The surface this binder covers is a stretch of helix, rich in hydrophobic side chains, together with a neighbouring strand and loop that carry several charges. It belongs to an antitoxin Xre/MbcA/ParS-like toxin-binding domain-containing protein from an unclassified Curtobacterium.

Here is the target: MNDDRRAFLIKSHSITEEQLYRAERNVARGALVLKQLETWMNEAWRTTSMRDTAALLHSSEDELHDAVAKGSLMSVRIGDEERIPTWQLSSRVPGELLPHLDALLPTLLPQWSPTTIGAFFRTRQEDLRDFGSKTPAAWLDDGGDPEAILRIIEAAERR

And here is the starting binder, a 65-residue minibinder: MTIKEFRDHAFGVASPEQEGIAEIVSRRVGTRINREMRNGRLSPEKAGEKLRILASIFKQVIEAA

The predicted pose of the binder on its target:
């Protein structure tokens, strides 16, 4: 609602200033809640259960939990369930993780949320080039040097 | 879980002030689930599992708000 319409409603005694303030705050709170829900709903679509992940990797859930504890795999809690973001799975070699996660995740996890890490690995980077920019996930999957990704991370931390 | 059950859950946990949110979310979830099943990207079994997780997410976010 713009300032002219706000002023008109108050001036005309259609609502009090307190009523207008409360209504605007309630709209803002509702928009924030919807944004949070949309974010987590998208994460649910971008993750796969521990059970399904174990099956995909020909592993056990216990082995996945160990990998998460060691920092060689990242999990996220969505709702009341621990899940694995699928960007970590190789698109080229079914049943495998992306190479070099154990070199990258320990650097990122102390500084970035799992959502931020996921968004980073799914976003094309100008400095990861072959035939056009690549996402960090595609870069690793294609055999790219993880040091190129580390340099991007370090540059982002200075900003 | 079914799309109807998700909707019932969302309205069950939402306060009266949050029923608009429950309606919007239920419709978006139902639309996306139906689209994914129609396109062959989601089986009915996996749709039910996804709906259960989304119901858990909805409850946690709504109760924290």
């Amino acid at each position: 609602m713009n300032d002219d319409r706000r002023a008109f409603l108050i001036k005309s005694h259609s609502i009090t200033e307190e009523q207008l303030y409360r209504a605007e705050r309630n709209v803002a709170r509702g928009a924030l809640v919807l944004k949070q829900l949309e974010t987590w709903m998208n994460e649910a679509w971008r993750t796969t259960s521990m059970r399904d992940t174990a099956a995909l990797l020909h592993s056990s859930e216990d082995e996945l939990h160990d990998a998460v504890a060691k920092g060689s795999l990242m999990s996220v809690r969505i709702g009341d369930e621990e899940r694995i973001p699928t960007w970590q799975l190789s698109s080229r070699v079914p049943g495998e993780l992306l190479p070099h996660l154990d070199a990258l995740l320990p650097t990122l996890l102390p500084q970035w949320s799992p959502t931020t890490i996921g968004a980073f690995f799914r976003t094309r980077q100008e400095d990861l080039r072959d035939f056009g920019s690549k996402t960090p996930a595609a870069w690793l999957d294609d055999g790219g040097d993880p040091e190129a990704i580390l340099r991007i991370i370090e540059a982002a931390e200075r900003r | 879980m079914t799309i109807k059950e998700f909707r019932d859950h969302a309205f069950g946990v939402a306060s009266p002030e949050q029923e608009g949110i429950a309606e919007i979310v239920s419709r978006r979830v139902g639309t996306r689930i139906n689209r994914e099943m129609r396109n062959g990207r989601l089986s009915p079994e996996k749709a039910g599992e996804k709906l259960r997780i989304l119901a858990s997410i909805f409850k946690q976010v709504i109760e924290a708000a």

The binder lays its second and third helices against that surface. Every structure and every effect on binding comes from computation, not experiment. Each mutant is compared with the parent, meaning the best design so far.

We begin with glutamate 49 to tyrosine, in the third helix, where the glutamate sits near a like charge, the target's Asp52. Where this edit is made, predicted affinity falls sharply. The mutant has no reliable docked structure, so contacts cannot tell us why. Removing an apparent repulsion is no guarantee of a gain.

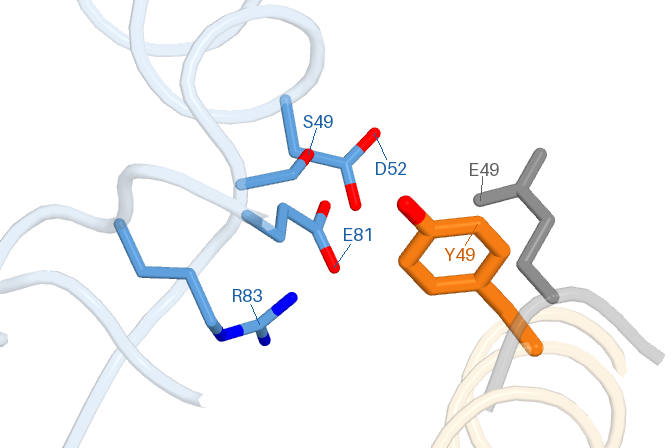
Glutamate 49 to tyrosine near the target's Asp52, Glu81 and Arg83, with the old side chain gray, the new one orange and target residues blue. Throughout, dashed lines are the polar contacts of just the one model drawn; the text follows the consensus of the predictions, so the two can differ.

Next is serine 56 to asparagine. This third-helix serine hydrogen-bonds to the target's Asp80, backbone included. The edit neither helps nor hurts computed binding to any real degree. Asparagine only grazes the target's Gly79 and Asp80, so those bonds seem dispensable. We keep serine.

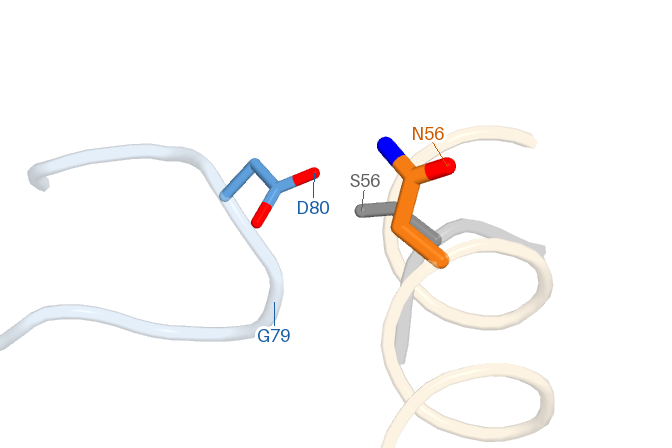
Serine 56 to asparagine, beside the target's Gly79 and Asp80.

Now take phenylalanine 58 to lysine, where the ring rests on the target's Leu37. Predicted binding is far worse than the parent's, and no dependable complex emerges. A charged side chain is probably a poor substitute in this greasy spot.

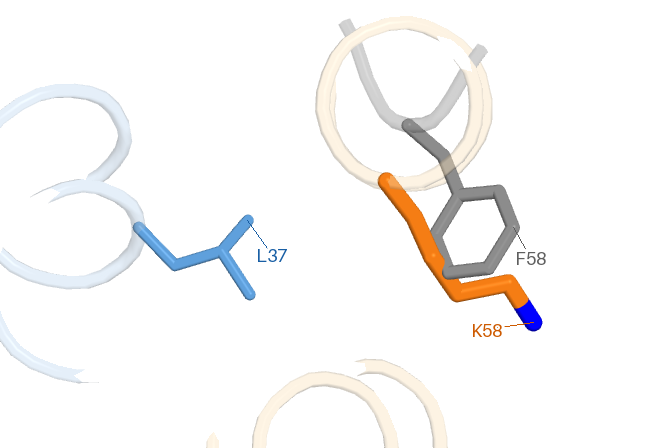
Phenylalanine 58 to lysine, with the target's Leu37.

In the second helix we try glutamate 36 to phenylalanine. The glutamate lies against the target's Trp45. Following the edit, the modelled complex shows impaired binding. Phenylalanine still meets Trp45, and the binder's Glu49 even gains a salt bridge to the target's Arg83, though it also nears the target's Glu81. The contacts leave the loss largely unexplained.

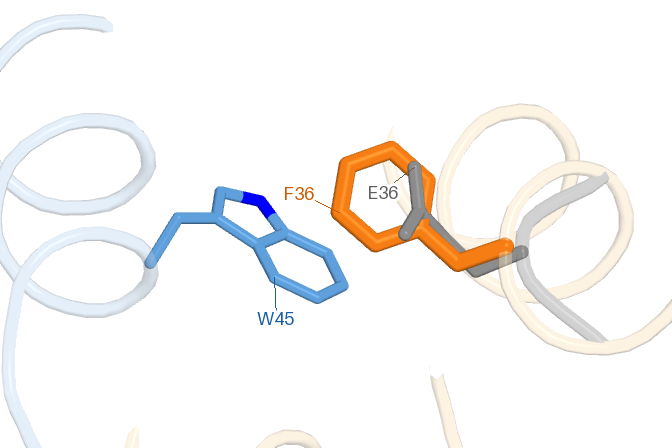
Glutamate 36 to phenylalanine, with the target's Trp45.

One turn back comes arginine 32 to phenylalanine. Arginine hydrogen-bonds to the target's Asn42 and leans on its Trp45. The prediction flags a possible large loss of affinity, with no trustworthy binding mode. Perhaps a rigid ring cannot replace a flexible chain with a polar tip.

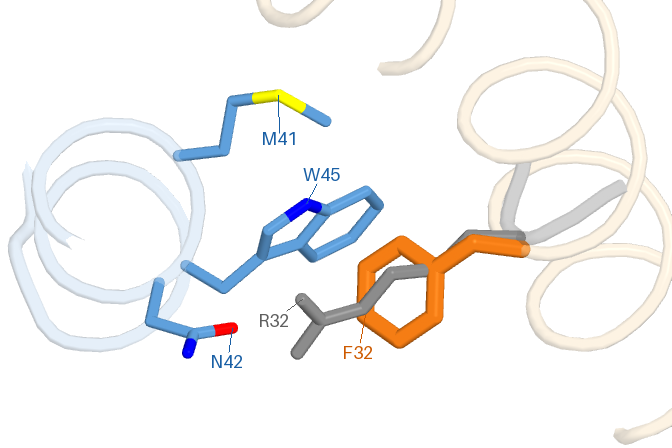
Arginine 32 to phenylalanine, overlaid on the parent's pose, with the target's Met41, Asn42 and Trp45.

In the same helix, arginine 28 to lysine changes a residue that just brushes the target's Glu38. Here predicted affinity climbs, and this mutant becomes the parent. Lysine makes no lasting contact, but the binder's Lys50 and Leu54 gain contacts with the target's Trp45, and its Ile57 with the target's Met41. The benefit may be indirect, through a small resettling of the interface.

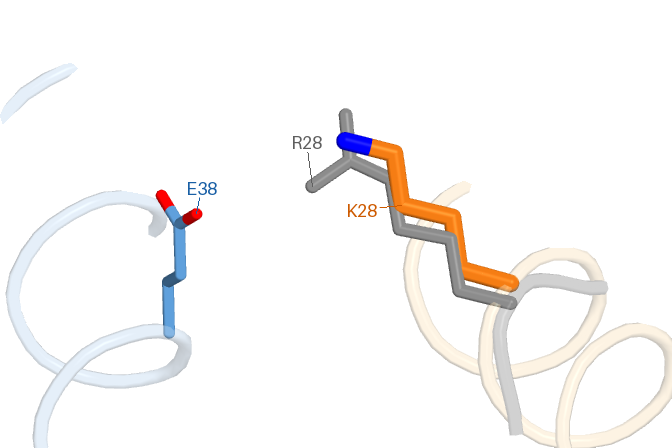
Arginine 28 to lysine, near the target's Glu38.

We turn to isoleucine 53 to leucine, in the third helix, against the target's Ile78 and Arg83. This edit greatly helps computed binding, and we carry it forward. Leucine keeps both partners and also reaches the target's Ala44 and Glu81. The two side chains are the same size, so shape is the likely reason: leucine branches farther from the backbone, and it also favors helices.

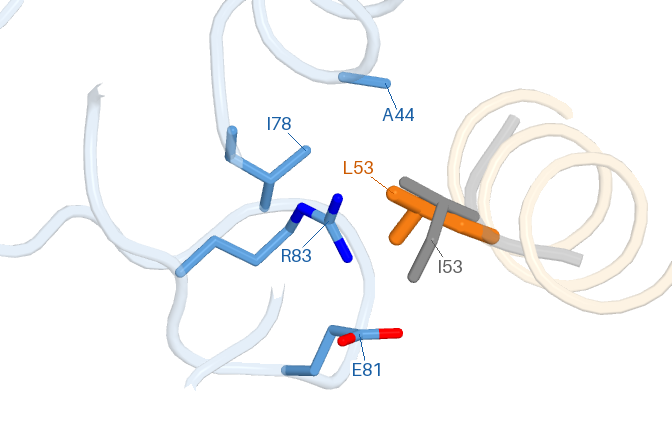
Isoleucine 53 to leucine, among the target's Ala44, Ile78, Glu81 and Arg83.

The next mutant combines lysine 46 to asparagine with leucine 53 to serine. That third-helix lysine forms a salt bridge with the target's Asp52, and the leucine fills the niche we just saw. Predicted binding is far below the parent's, and the complex cannot be placed with confidence. Losing the charge, the hydrophobic bulk or both could be responsible.

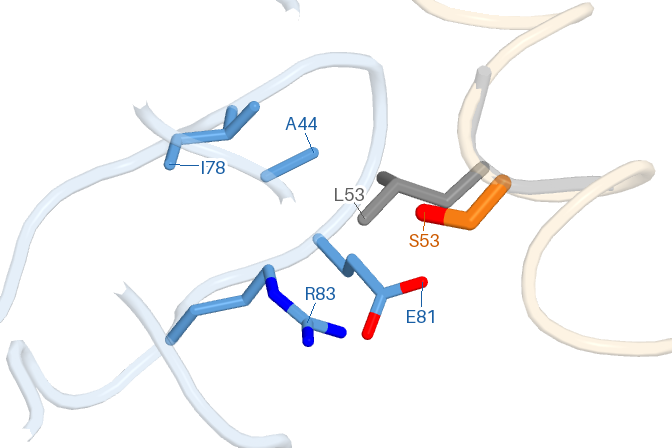
Leucine 53 to serine, overlaid on the parent's pose, with the target's Ala44, Ile78, Glu81 and Arg83.

At the same salt bridge and niche, we try lysine 46 to proline with leucine 53 to phenylalanine. The modelled complex shows weaker binding. Proline makes no stable contact, phenylalanine touches the target's Glu43, Ala44, Ile78 and Arg83, and the whole binder shifts. The ring may be too large, but we cannot separate that from the missing salt bridge.

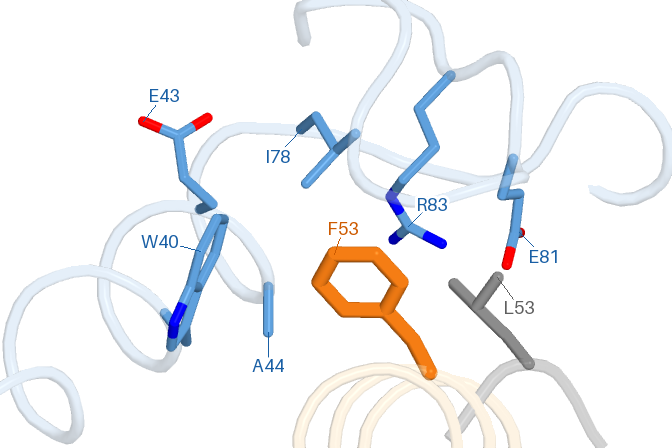
Leucine 53 to phenylalanine, with the target's Trp40, Glu43, Ala44, Ile78, Glu81 and Arg83.

Phenylalanine 11 to tyrosine takes us to the first helix, which makes no regular contact with the target here. The prediction flags this as probably neutral for affinity. Tyrosine stays clear of the target too, so its hydroxyl presumably has little to offer. The parent stands.

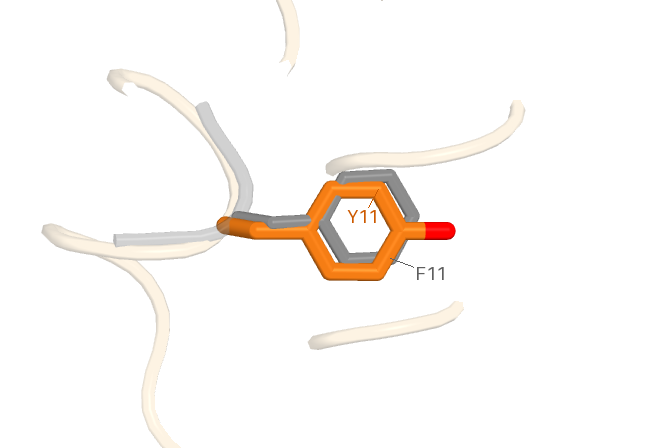
Phenylalanine 11 to tyrosine, with no target residue near enough to show.

Consider leucine 54 to asparagine, a third-helix position resting on the target's Met41. With this edit, predicted affinity is about preserved. Asparagine still touches Met41, which suggests that this contact does not demand a hydrophobic side chain. We stay with leucine.

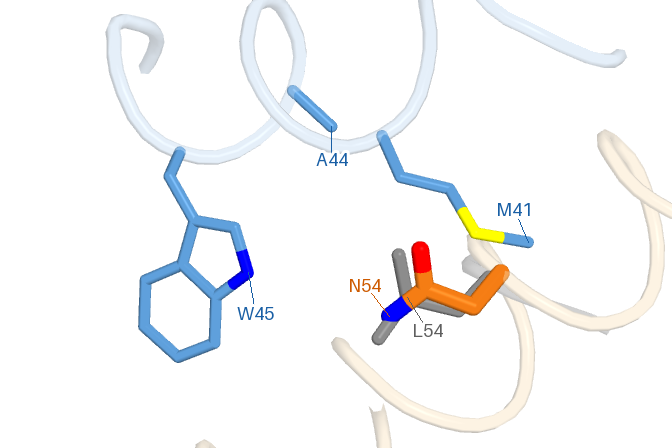
Leucine 54 to asparagine, with the target's Met41, Ala44 and Trp45.

We return to the glutamate lying against the target's Trp45, with glutamate 36 to proline. The edit hurts computed binding. Proline no longer holds that contact, and the binder's Leu42 loses Trp45 as well, although its Lys28 gains a salt bridge to the target's Glu38. Proline may disturb the helix, but since phenylalanine also fares worse, glutamate's flexibility or charge may itself matter.

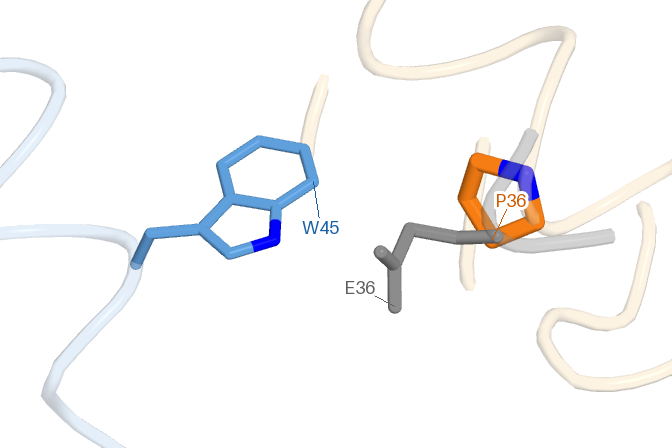
Glutamate 36 to proline, beside the target's Trp45.

Valine 29 to threonine alters a second-helix residue that only skims the target's Met41. Predicted binding is on par with the parent's, so the edit is set aside. Threonine skims Met41 too, as we might expect from its similar shape.

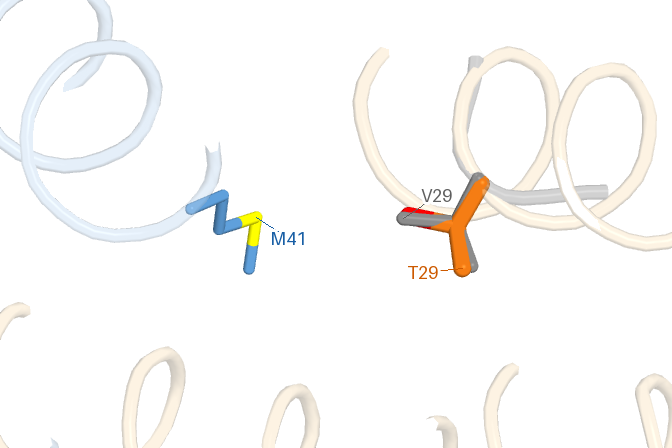
Valine 29 to threonine, with the target's Met41.

Now isoleucine 57 to tryptophan, where the third helix nestles among the target's Trp40, Met41 and Ile78. The modelled complex shows reduced binding. Tryptophan keeps Trp40 but trades the other two for the target's Gln36 and Leu37. It is probably too bulky for the hollow that isoleucine occupies.

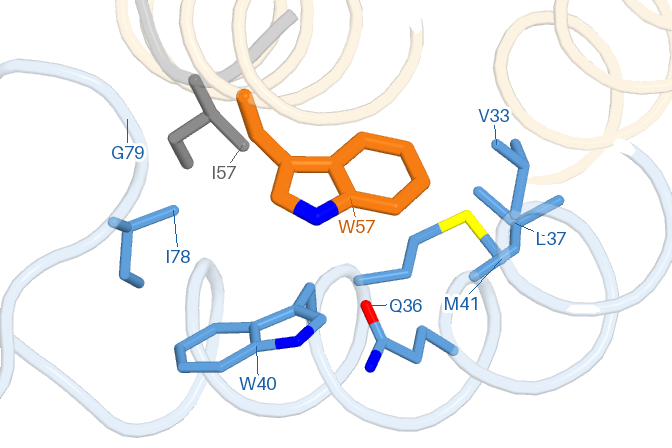
Isoleucine 57 to tryptophan, with the target's Gln36, Leu37, Trp40, Met41 and Ile78.

Another mutant pairs arginine 7 to glutamate with lysine 50 to methionine. The first-helix arginine has no persistent target contact. The third-helix lysine touches the target's Trp45 and hydrogen-bonds to the backbone of its Ala44, but sits near the positive Arg83 of the target. The prediction flags a possible affinity gain, and this becomes the parent. The binder's Glu7 stays off the target, while its Met50 lies against the target's Ala44 and Trp45. Keeping the packing without the repulsion is a plausible reason, though neither edit is tested alone.

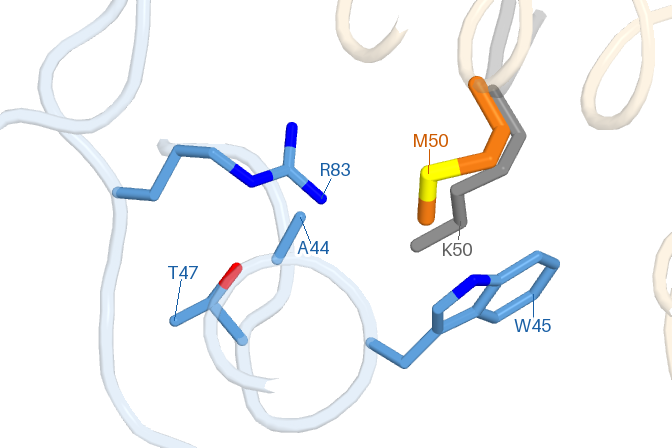
Lysine 50 to methionine, with the target's Ala44, Trp45, Thr47 and Arg83.

Then comes leucine 54 to phenylalanine with alanine 65 to methionine. The leucine contacts the target's Met41, and the terminal alanine scarcely reaches its Val33. Predicted affinity holds roughly steady, and the parent stays. Phenylalanine adds the target's Trp45 and methionine settles on Val33, while the binder's Phe58 loses Met41. As with asparagine, position 54 looks tolerant.

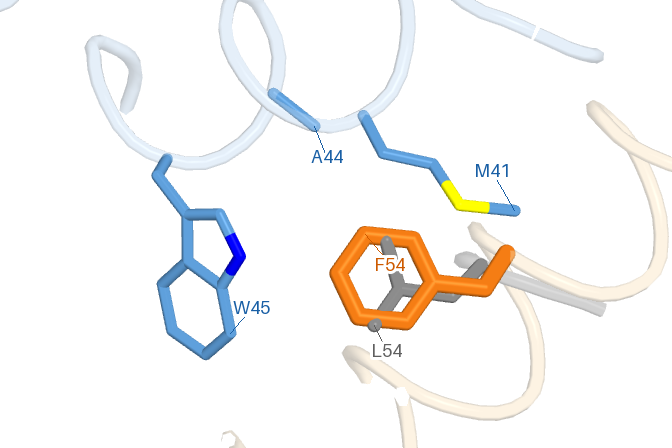
Leucine 54 to phenylalanine, with the target's Met41, Ala44 and Trp45.

In the second helix we pair isoleucine 21 to tyrosine with isoleucine 24 to valine. The first covers the target's Gly30 and Val33, the second its Leu34. Together they leave computed binding about level, and are not kept. The contacts persist and tyrosine also reaches Leu34, so this edge seems to accept some variation in size.

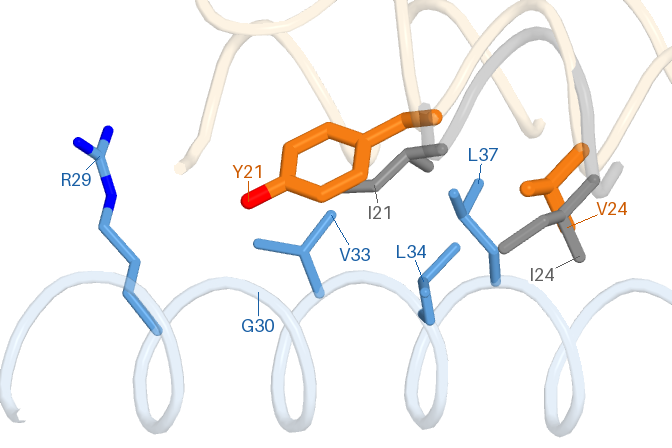
Isoleucine 21 to tyrosine and isoleucine 24 to valine, with the target's Gly30, Val33, Leu34 and Leu37.

The best design therefore carries arginine 7 to glutamate, arginine 28 to lysine, lysine 50 to methionine and isoleucine 53 to leucine. Its modelled interface is confident, and it is predicted to bind far better than the starting binder.

Here is its sequence: MTIKEFEDHAFGVASPEQEGIAEIVSRKVGTRINREMRNGRLSPEKAGEMLRLLASIFKQVIEAA

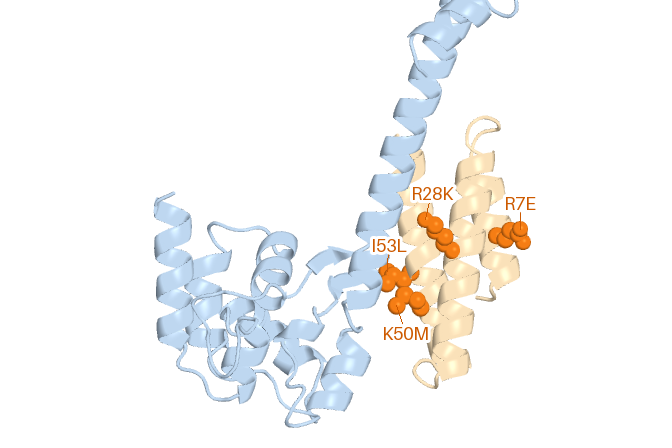
The final complex, with the target pale blue, the binder pale orange and the side chains that differ from the start as orange spheres.

So what does this target want? The predictions favor a third helix with well-fitted hydrophobic side chains: Leu53 against the target's Ile78, Glu81 and Arg83, Ile57 among its Trp40, Met41 and Ile78, and Phe58 on its Leu37. Around the target's Trp45, they favor long, flexible side chains, namely the binder's Arg32, Glu36 and, with less certainty, Met50. They prefer lysine to arginine at binder position 28, and support keeping Glu49 and probably Lys46, which pairs with the target's Asp52. Binder positions 11, 21, 24, 29, 54, 56 and 65 tolerate the changes tried.

The predictions argue against lysine at binder position 58, proline at 36, and aromatic rings at 32, 36, 49, 57 and possibly 53. On this surface, they reward fit more than added bulk.